Designing a minibinder against a ricin B lectin domain-containing protein

The target is a ricin B lectin domain-containing protein, possibly a single domain of it.

Target sequence: MATGFCLDSNAAKAAYTHDCNGGNYQKWNVSSGGGVVLRNVATGFCLDSNAAKAAYTHSCNGGNYQKWTVLRRGGDVGFKNVATGFCLDSNAAKQLYTHDCNGGNYQWWR

Starting binder: SRRREIEREAEEFMRAMPPEEARRARRAWRDMKAAAAGGSVSGVSVSRRRGEWTVTVGNSPAHLYLAVLMIKMLEAD

Here is the predicted structure of the unmutated complex.
Amino acid sequence: MATGFCLDSNAAKAAYTHDCNGGNYQKWNVSSGGGVVLRNVATGFCLDSNAAKAAYTHSCNGGNYQKWTVLRRGGDVGFKNVATGFCLDSNAAKQLYTHDCNGGNYQWWR
Amino acid sequence: SRRREIEREAEEFMRAMPPEEARRARRAWRDMKAAAAGGSVSGVSVSRRRGEWTVTVGNSPAHLYLAVLMIKMLEAD
Repeated sequence: MATGFCLDSNAAKAAYTHDCNGGNYQKWNVSSGGGVVLRNVATGFCLDSNAAKAAYTHSCNGGNYQKWTVLRRGGDVGFKNVATGFCLDSNAAKQLYTHDCNGGNYQWWR
Repeated sequence: SRRREIEREAEEFMRAMPPEEARRARRAWRDMKAAAAGGSVSGVSVSRRRGEWTVTVGNSPAHLYLAVLMIKMLEAD
């Protein structure tokens, strides 16, 4: 998504997009170990997904559902879940989920 | 060298961005390198825990890719 929205989370473990505000709920620790793990700075929970294609955060468990392959298209990035093979996706309603990797603009982030 | 390749990839990534976003990304990349060298930089940190490198970045998703490249560079050293 080339709109400037940021990845956001909250204490209820939801994941979504939001206007960028510089707050710790929109900051992520990046670590590597068989894929990229994204841990929310404010909550300590990791970006997670499942076979039903939901996106949310969850206690960090080291599992492949919490690992992402980072994809590049020019100056844009994408995130493919290691366990499911689906790509992080969003929409104009600021919802976050995963979807078959289709090259669409909502799967590319800036 | 692996380091030079990673620097080249980061530069190509940032060069492909619109000018305003590229400027912010170059600042973030510079700040990550400073933090990796032991500097104190607001909003960016680089640390090592249990043998794994962790990079904290600001709120732009594109900067997460730069963080991945930073980790690869640190692991190559």

Every structure and binding outcome here is a computer prediction, with nothing measured in the lab.

The first variant, F13Y/P18I/V57R, is predicted to weaken binding. In the binder's first helix, Y13 keeps much of the phenylalanine's packing around target R72, G75 and V77, while I18, like the proline, only grazes target R110. On the binder's third strand, R57 loses the backbone hydrogen bond that valine made with target W28, and the salt bridge from binder E21 to target R110 also goes. Disturbed strand pairing is a plausible cause, though the replacements cannot be separated. The starting design remains the current lead.

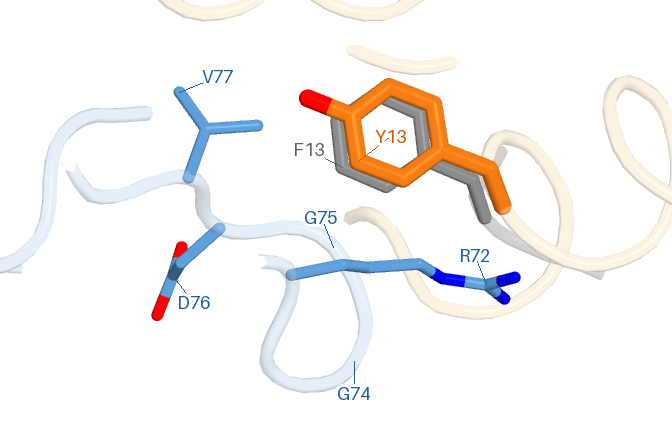
F13Y beside target R72, G74, G75, D76 and V77, with the old side chain gray, the new one orange and target residues blue. Each close-up shows one of several predicted models, with close polar atoms joined by dashes; some don't hold up in repeat predictions, and the text doesn't count them.

I71L, in the binder's third helix, leaves predicted affinity about the same. Leucine still rests on target V30 and S31 but lets go of S32, which picks up a hydrogen bond from binder E75. Either hydrophobic shape seems to fit, and the lead keeps isoleucine.

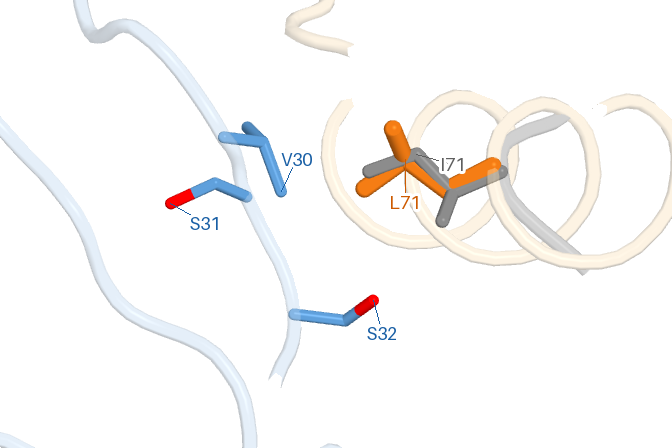
I71L with target V30, S31 and S32.

With A16G/V55I, predicted affinity falls. Binder A16 sat against target G74, and glycine, lacking the methyl group, merely brushes target G75. Glycine also tends to loosen helices. On the third strand, I55 preserves the backbone hydrogen bond to target V30. Either replacement could be responsible, and neither is kept.

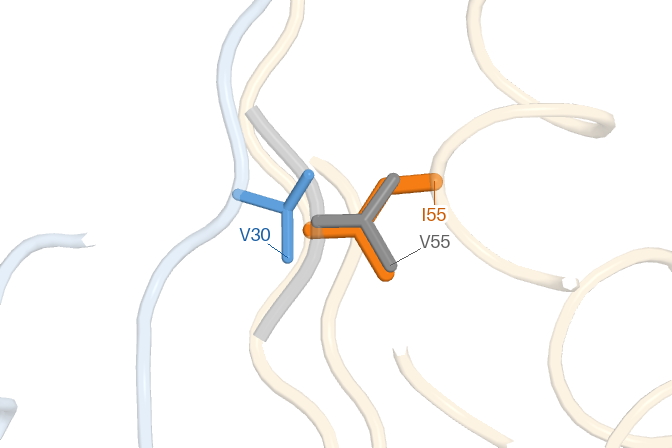
V55I next to target V30.

P18L/E52R brings a predicted gain. In the loop after the binder's first helix, leucine stays as marginal to target R110 as proline was. On the third strand, E52 hardly reached target S32 and G33, whereas R52 lies against target S31. That closer fit may help, but the credit belongs to the pair, which becomes the current lead.

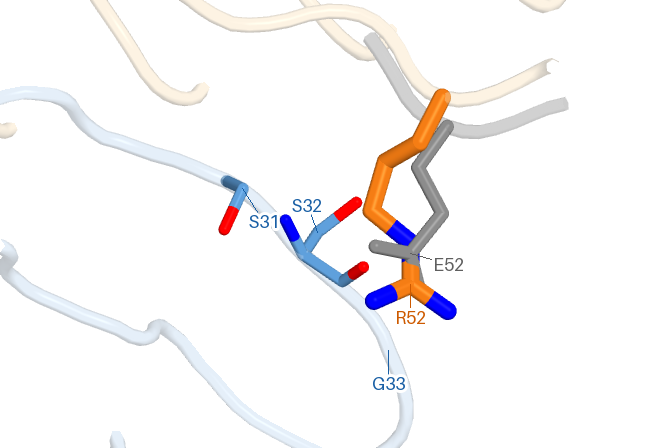
E52R near target S31, S32 and G33.

R52E/V55I is predicted to weaken binding relative to this new lead. The restored glutamate also packs against target S31, so that contact is not unique to arginine, and I55 retains the backbone bond to target V30. The contacts offer no clear explanation, and the lead stands.

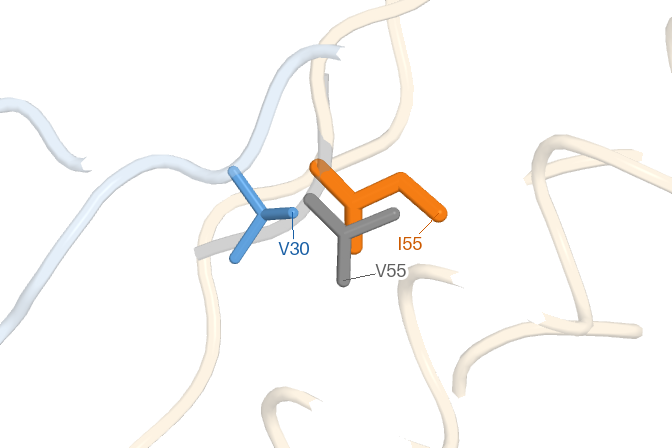
The V55I replacement and target V30.

F13S/L18Y produces a large predicted loss. The ring of binder F13 covered target R72, G75 and V77, and the small, polar serine scarcely reaches that surface. Y18 now leans on target R110, while binder E21 stops packing there. Removing the aromatic cover is the likeliest cause, although it is not tested alone. Both replacements are dropped.

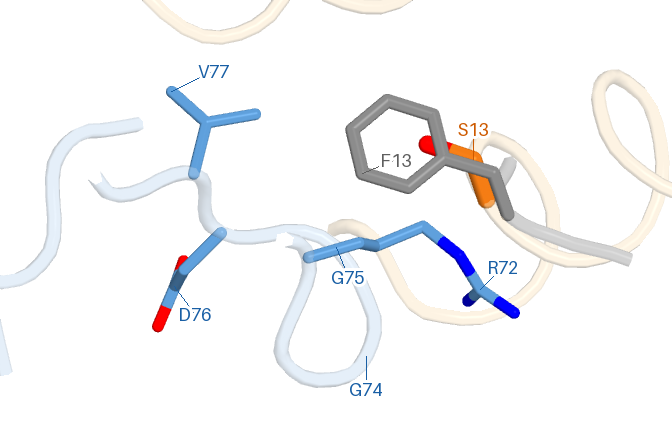
F13S with target R72, G74, G75, D76 and V77.

Predicted affinity falls with R49N/T56I. Position 49, on the binder's second strand, has no stable hold on the target with either side chain. Binder T56, however, hydrogen bonds to target N29, and isoleucine can only pack against it. The neighboring backbone bond between binder V57 and target W28 disappears too. This suggests that the threonine hydroxyl is useful, and the lead is unchanged.

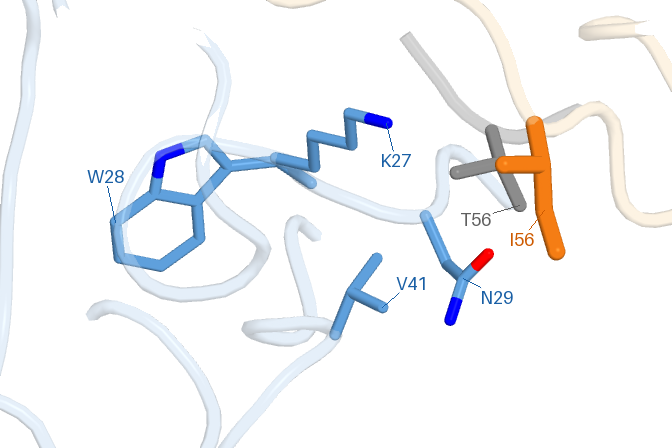
T56I among target K27, W28, N29 and V41.

W53M, on the binder's third strand, gives a predicted loss and is set aside. Both side chains make only glancing contact around target V30 and S31, so the interface says little about why. Tryptophan may be supporting the binder's own fold.

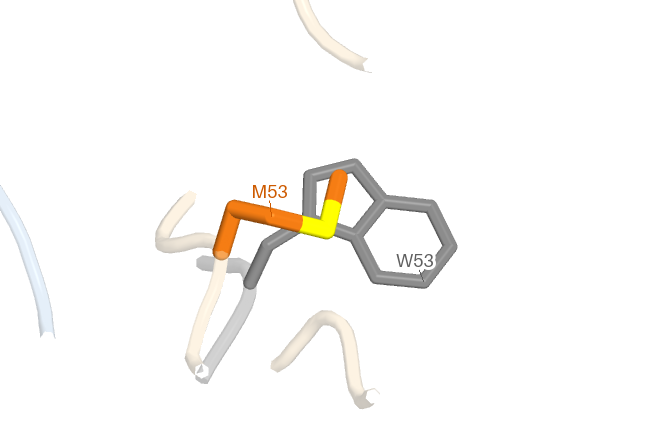
W53M, with no target residue close enough to be drawn.

V55I on its own is predicted to weaken binding. Its backbone bond to target V30 survives and some packing appears elsewhere, including binder L64 against target V30, but binder V57 loses its backbone bond to target W28. The extra bulk may sit poorly where the strands pair. It could also account for the earlier losses involving V55I, and valine stays.

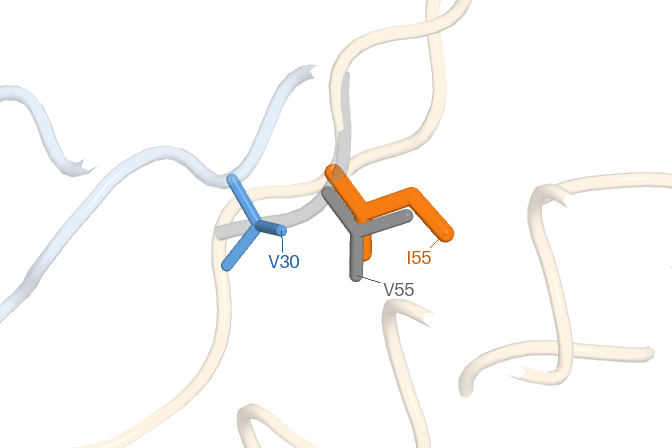
V55I alongside target V30.

E9D/A16G/P61A lowers predicted affinity. In the binder's first helix, D9 forms a hydrogen bond involving the backbone with target R72, which E9 only skimmed, while G16 gives up alanine's packing on target G74. At the start of the third helix, A61 keeps proline's contact with target W109 and adds packing and a backbone bond to target R110. Binder E21 and A62 both stop packing against that arginine, however. None of the three is carried forward.

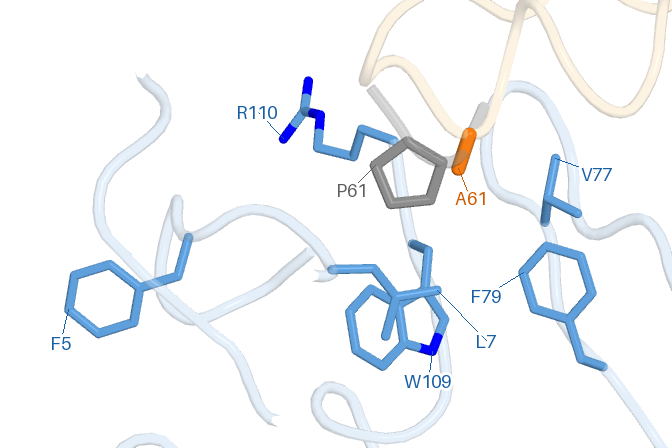
P61A with target F5, L7, V77, F79, W109 and R110.

Taken alone, P61A also gives a predicted loss. The backbone bond to target R110 appears again, while binder A62 slips off R110 and binder M17 off target G75. Alanine has a backbone NH that proline lacks, but proline's rigid ring may position the helix better. The lead retains P61.

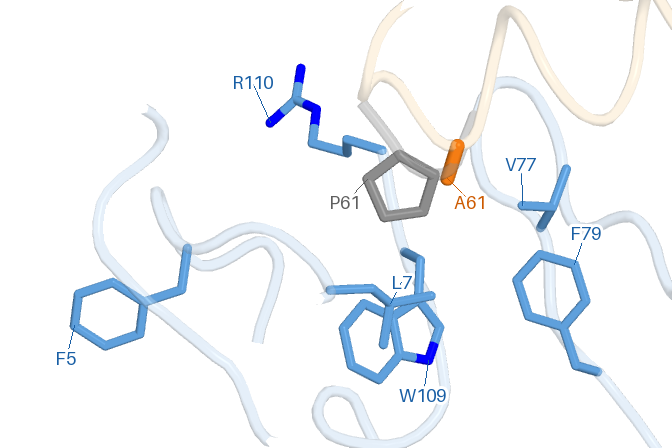
The single replacement P61A near target F5, L7, V77, F79, W109 and R110.

L18F/R52Y is predicted to weaken binding. F18 packs against target R110 more closely than leucine did, and Y52 takes over arginine's contact with target S31. These contacts do not explain the loss, though they show that more packing need not improve a prediction. L18 and R52 remain.

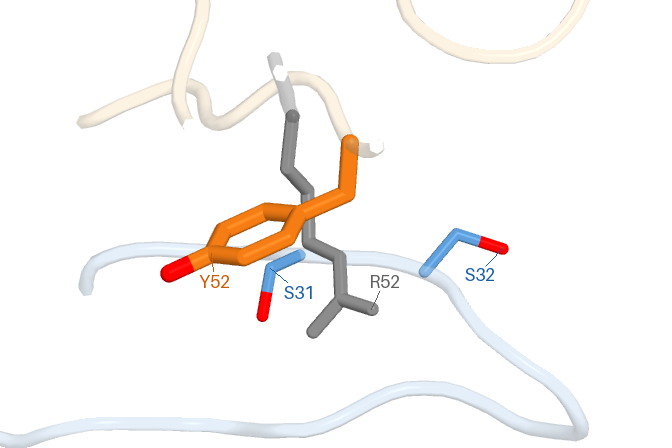
R52Y beside target S31 and S32.

With N59E, predicted affinity rises sharply. This residue lies in the loop between the binder's third strand and third helix, and both side chains only brush target C6 and C20. The differences appear elsewhere: binder T54 gains a hydrogen bond to target N29 and binder P61 settles against target C6, while binder R52 stops packing on target S31. Glutamate may help the loop seat the strand and helix on either side, though no direct contact accounts for the gain. This variant becomes the current lead.

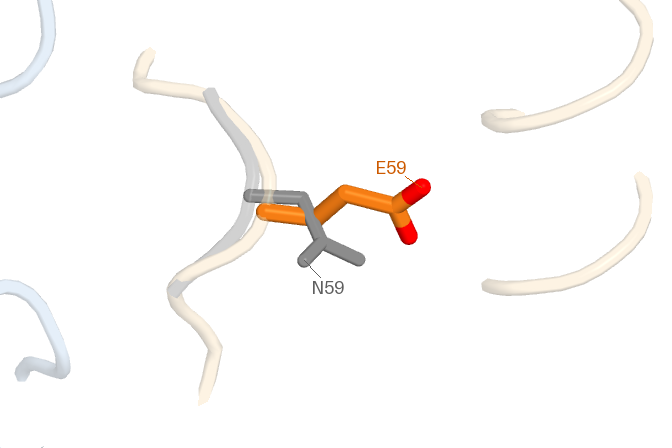
N59E, with no target residue near enough to be shown.

Predicted affinity falls steeply with G58S/P61A. In that same binder loop, serine presses against target K27, which glycine barely reached. A61 contacts target F79, W109 and R110, again with the backbone bond, but loses proline's packing on target C6. The bond from binder T54 to target N29 is gone as well. The turn may need both glycine's freedom and proline's rigidity, although G58S is not tested separately. The lead keeps both original residues.

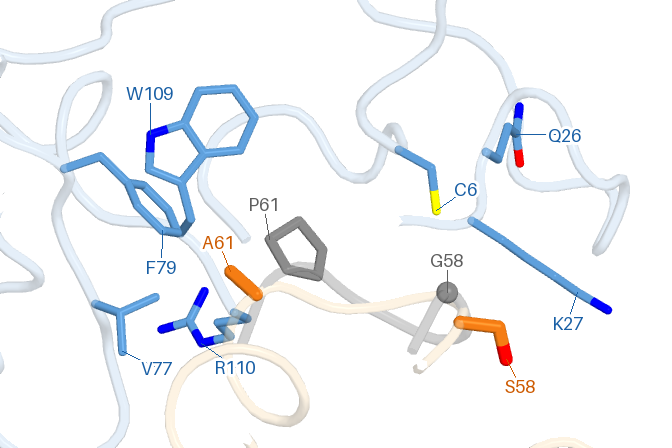
G58S and P61A with target C6, Q26, K27, V77, F79, W109 and R110.

P61K leads to a large predicted loss. Lysine hydrogen bonds to the backbone of target F5 and packs on target W109 and R110, but leaves target C6. Binder E21 loses its salt bridge to target R110, and binder T54 and R52 lose hydrogen bonds to target N29 and S32, respectively. As with alanine, removing the ring probably unsettles the helix, and a positive charge beside R110 may add to the cost. Proline stays.

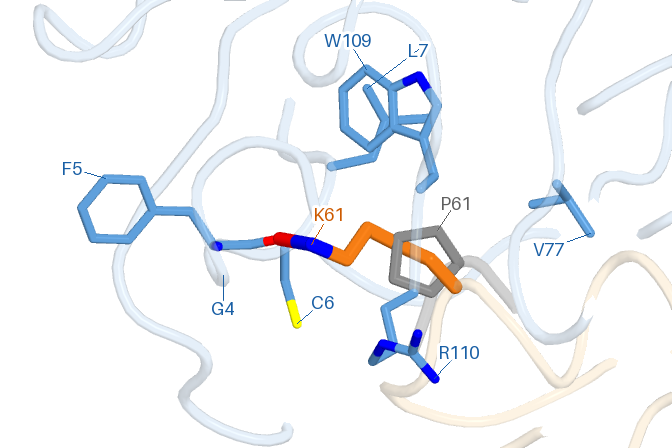
P61K surrounded by target G4, F5, C6, L7, V77, W109 and R110.

S42G/I71L/K72E is predicted to strengthen binding. Binder positions 42, in a loop, and 72, in the third helix, make no lasting target contact before or after, and L71 covers target V30 and S31 as isoleucine did. Since I71L was neutral in the starting design, the gain may come from the other two, perhaps through loop shape or overall charge, but the contacts cannot say. All three are kept.

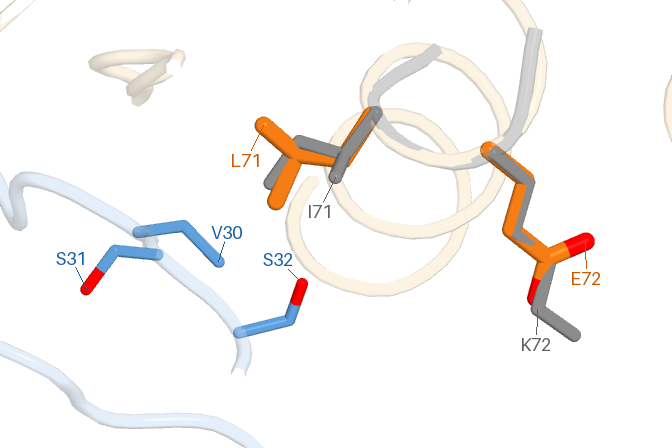
I71L and K72E, with target V30, S31 and S32.

That variant is the best design overall. It carries P18L/S42G/E52R/N59E/I71L/K72E, with a confidently modelled interface and a large predicted gain over the start.

Final binder: SRRREIEREAEEFMRAMLPEEARRARRAWRDMKAAAAGGSVGGVSVSRRRGRWTVTVGESPAHLYLAVLMLEMLEAD

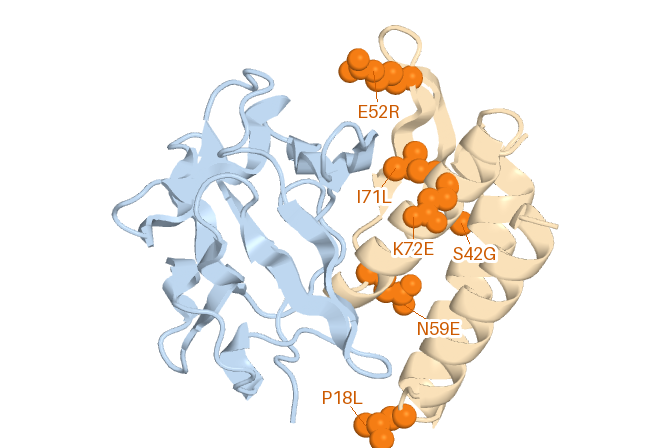
The final complex, with the target pale blue, the binder pale orange and side chains that differ from the start shown as orange spheres.

For this target, the predictions favor a binder strand paired along target W28 to V30. Binder V55 and V57 supply the backbone bonds, and the hydroxyl-bearing T54 and T56 hydrogen bond to target N29. Beside the strand, a helix lays hydrophobic side chains across the target: binder L64 on L38 and F79, Y65 on V70, R72 and V77, A67 on V30, V68 on V36 and V70, and L71 on V30 and S31. Of these helix positions, only 71 was varied, and it accepts leucine or isoleucine.

Where strand meets helix, the predictions favor glutamate at binder position 59 and proline at 61, against target C6 and W109, with G58 best left in place. The first helix appears to need an aromatic ring at 13 and a small side chain at 16 over the target surface from R72 to V77. Acidic residues complete the modelled interface, with binder E9 and E12 pairing with target R72 and binder E21 with target R110.

The predictions argue against replacing binder P61, enlarging V55 or swapping W53 for methionine. Less certainly, since these came with other replacements, they disfavor shrinking binder F13 or A16, removing the hydroxyl of T56, putting arginine at 57, and placing aromatics at 18 or 52. A new contact is no guarantee of a predicted gain, especially when it disturbs the strand pairing or the contacts around target R110.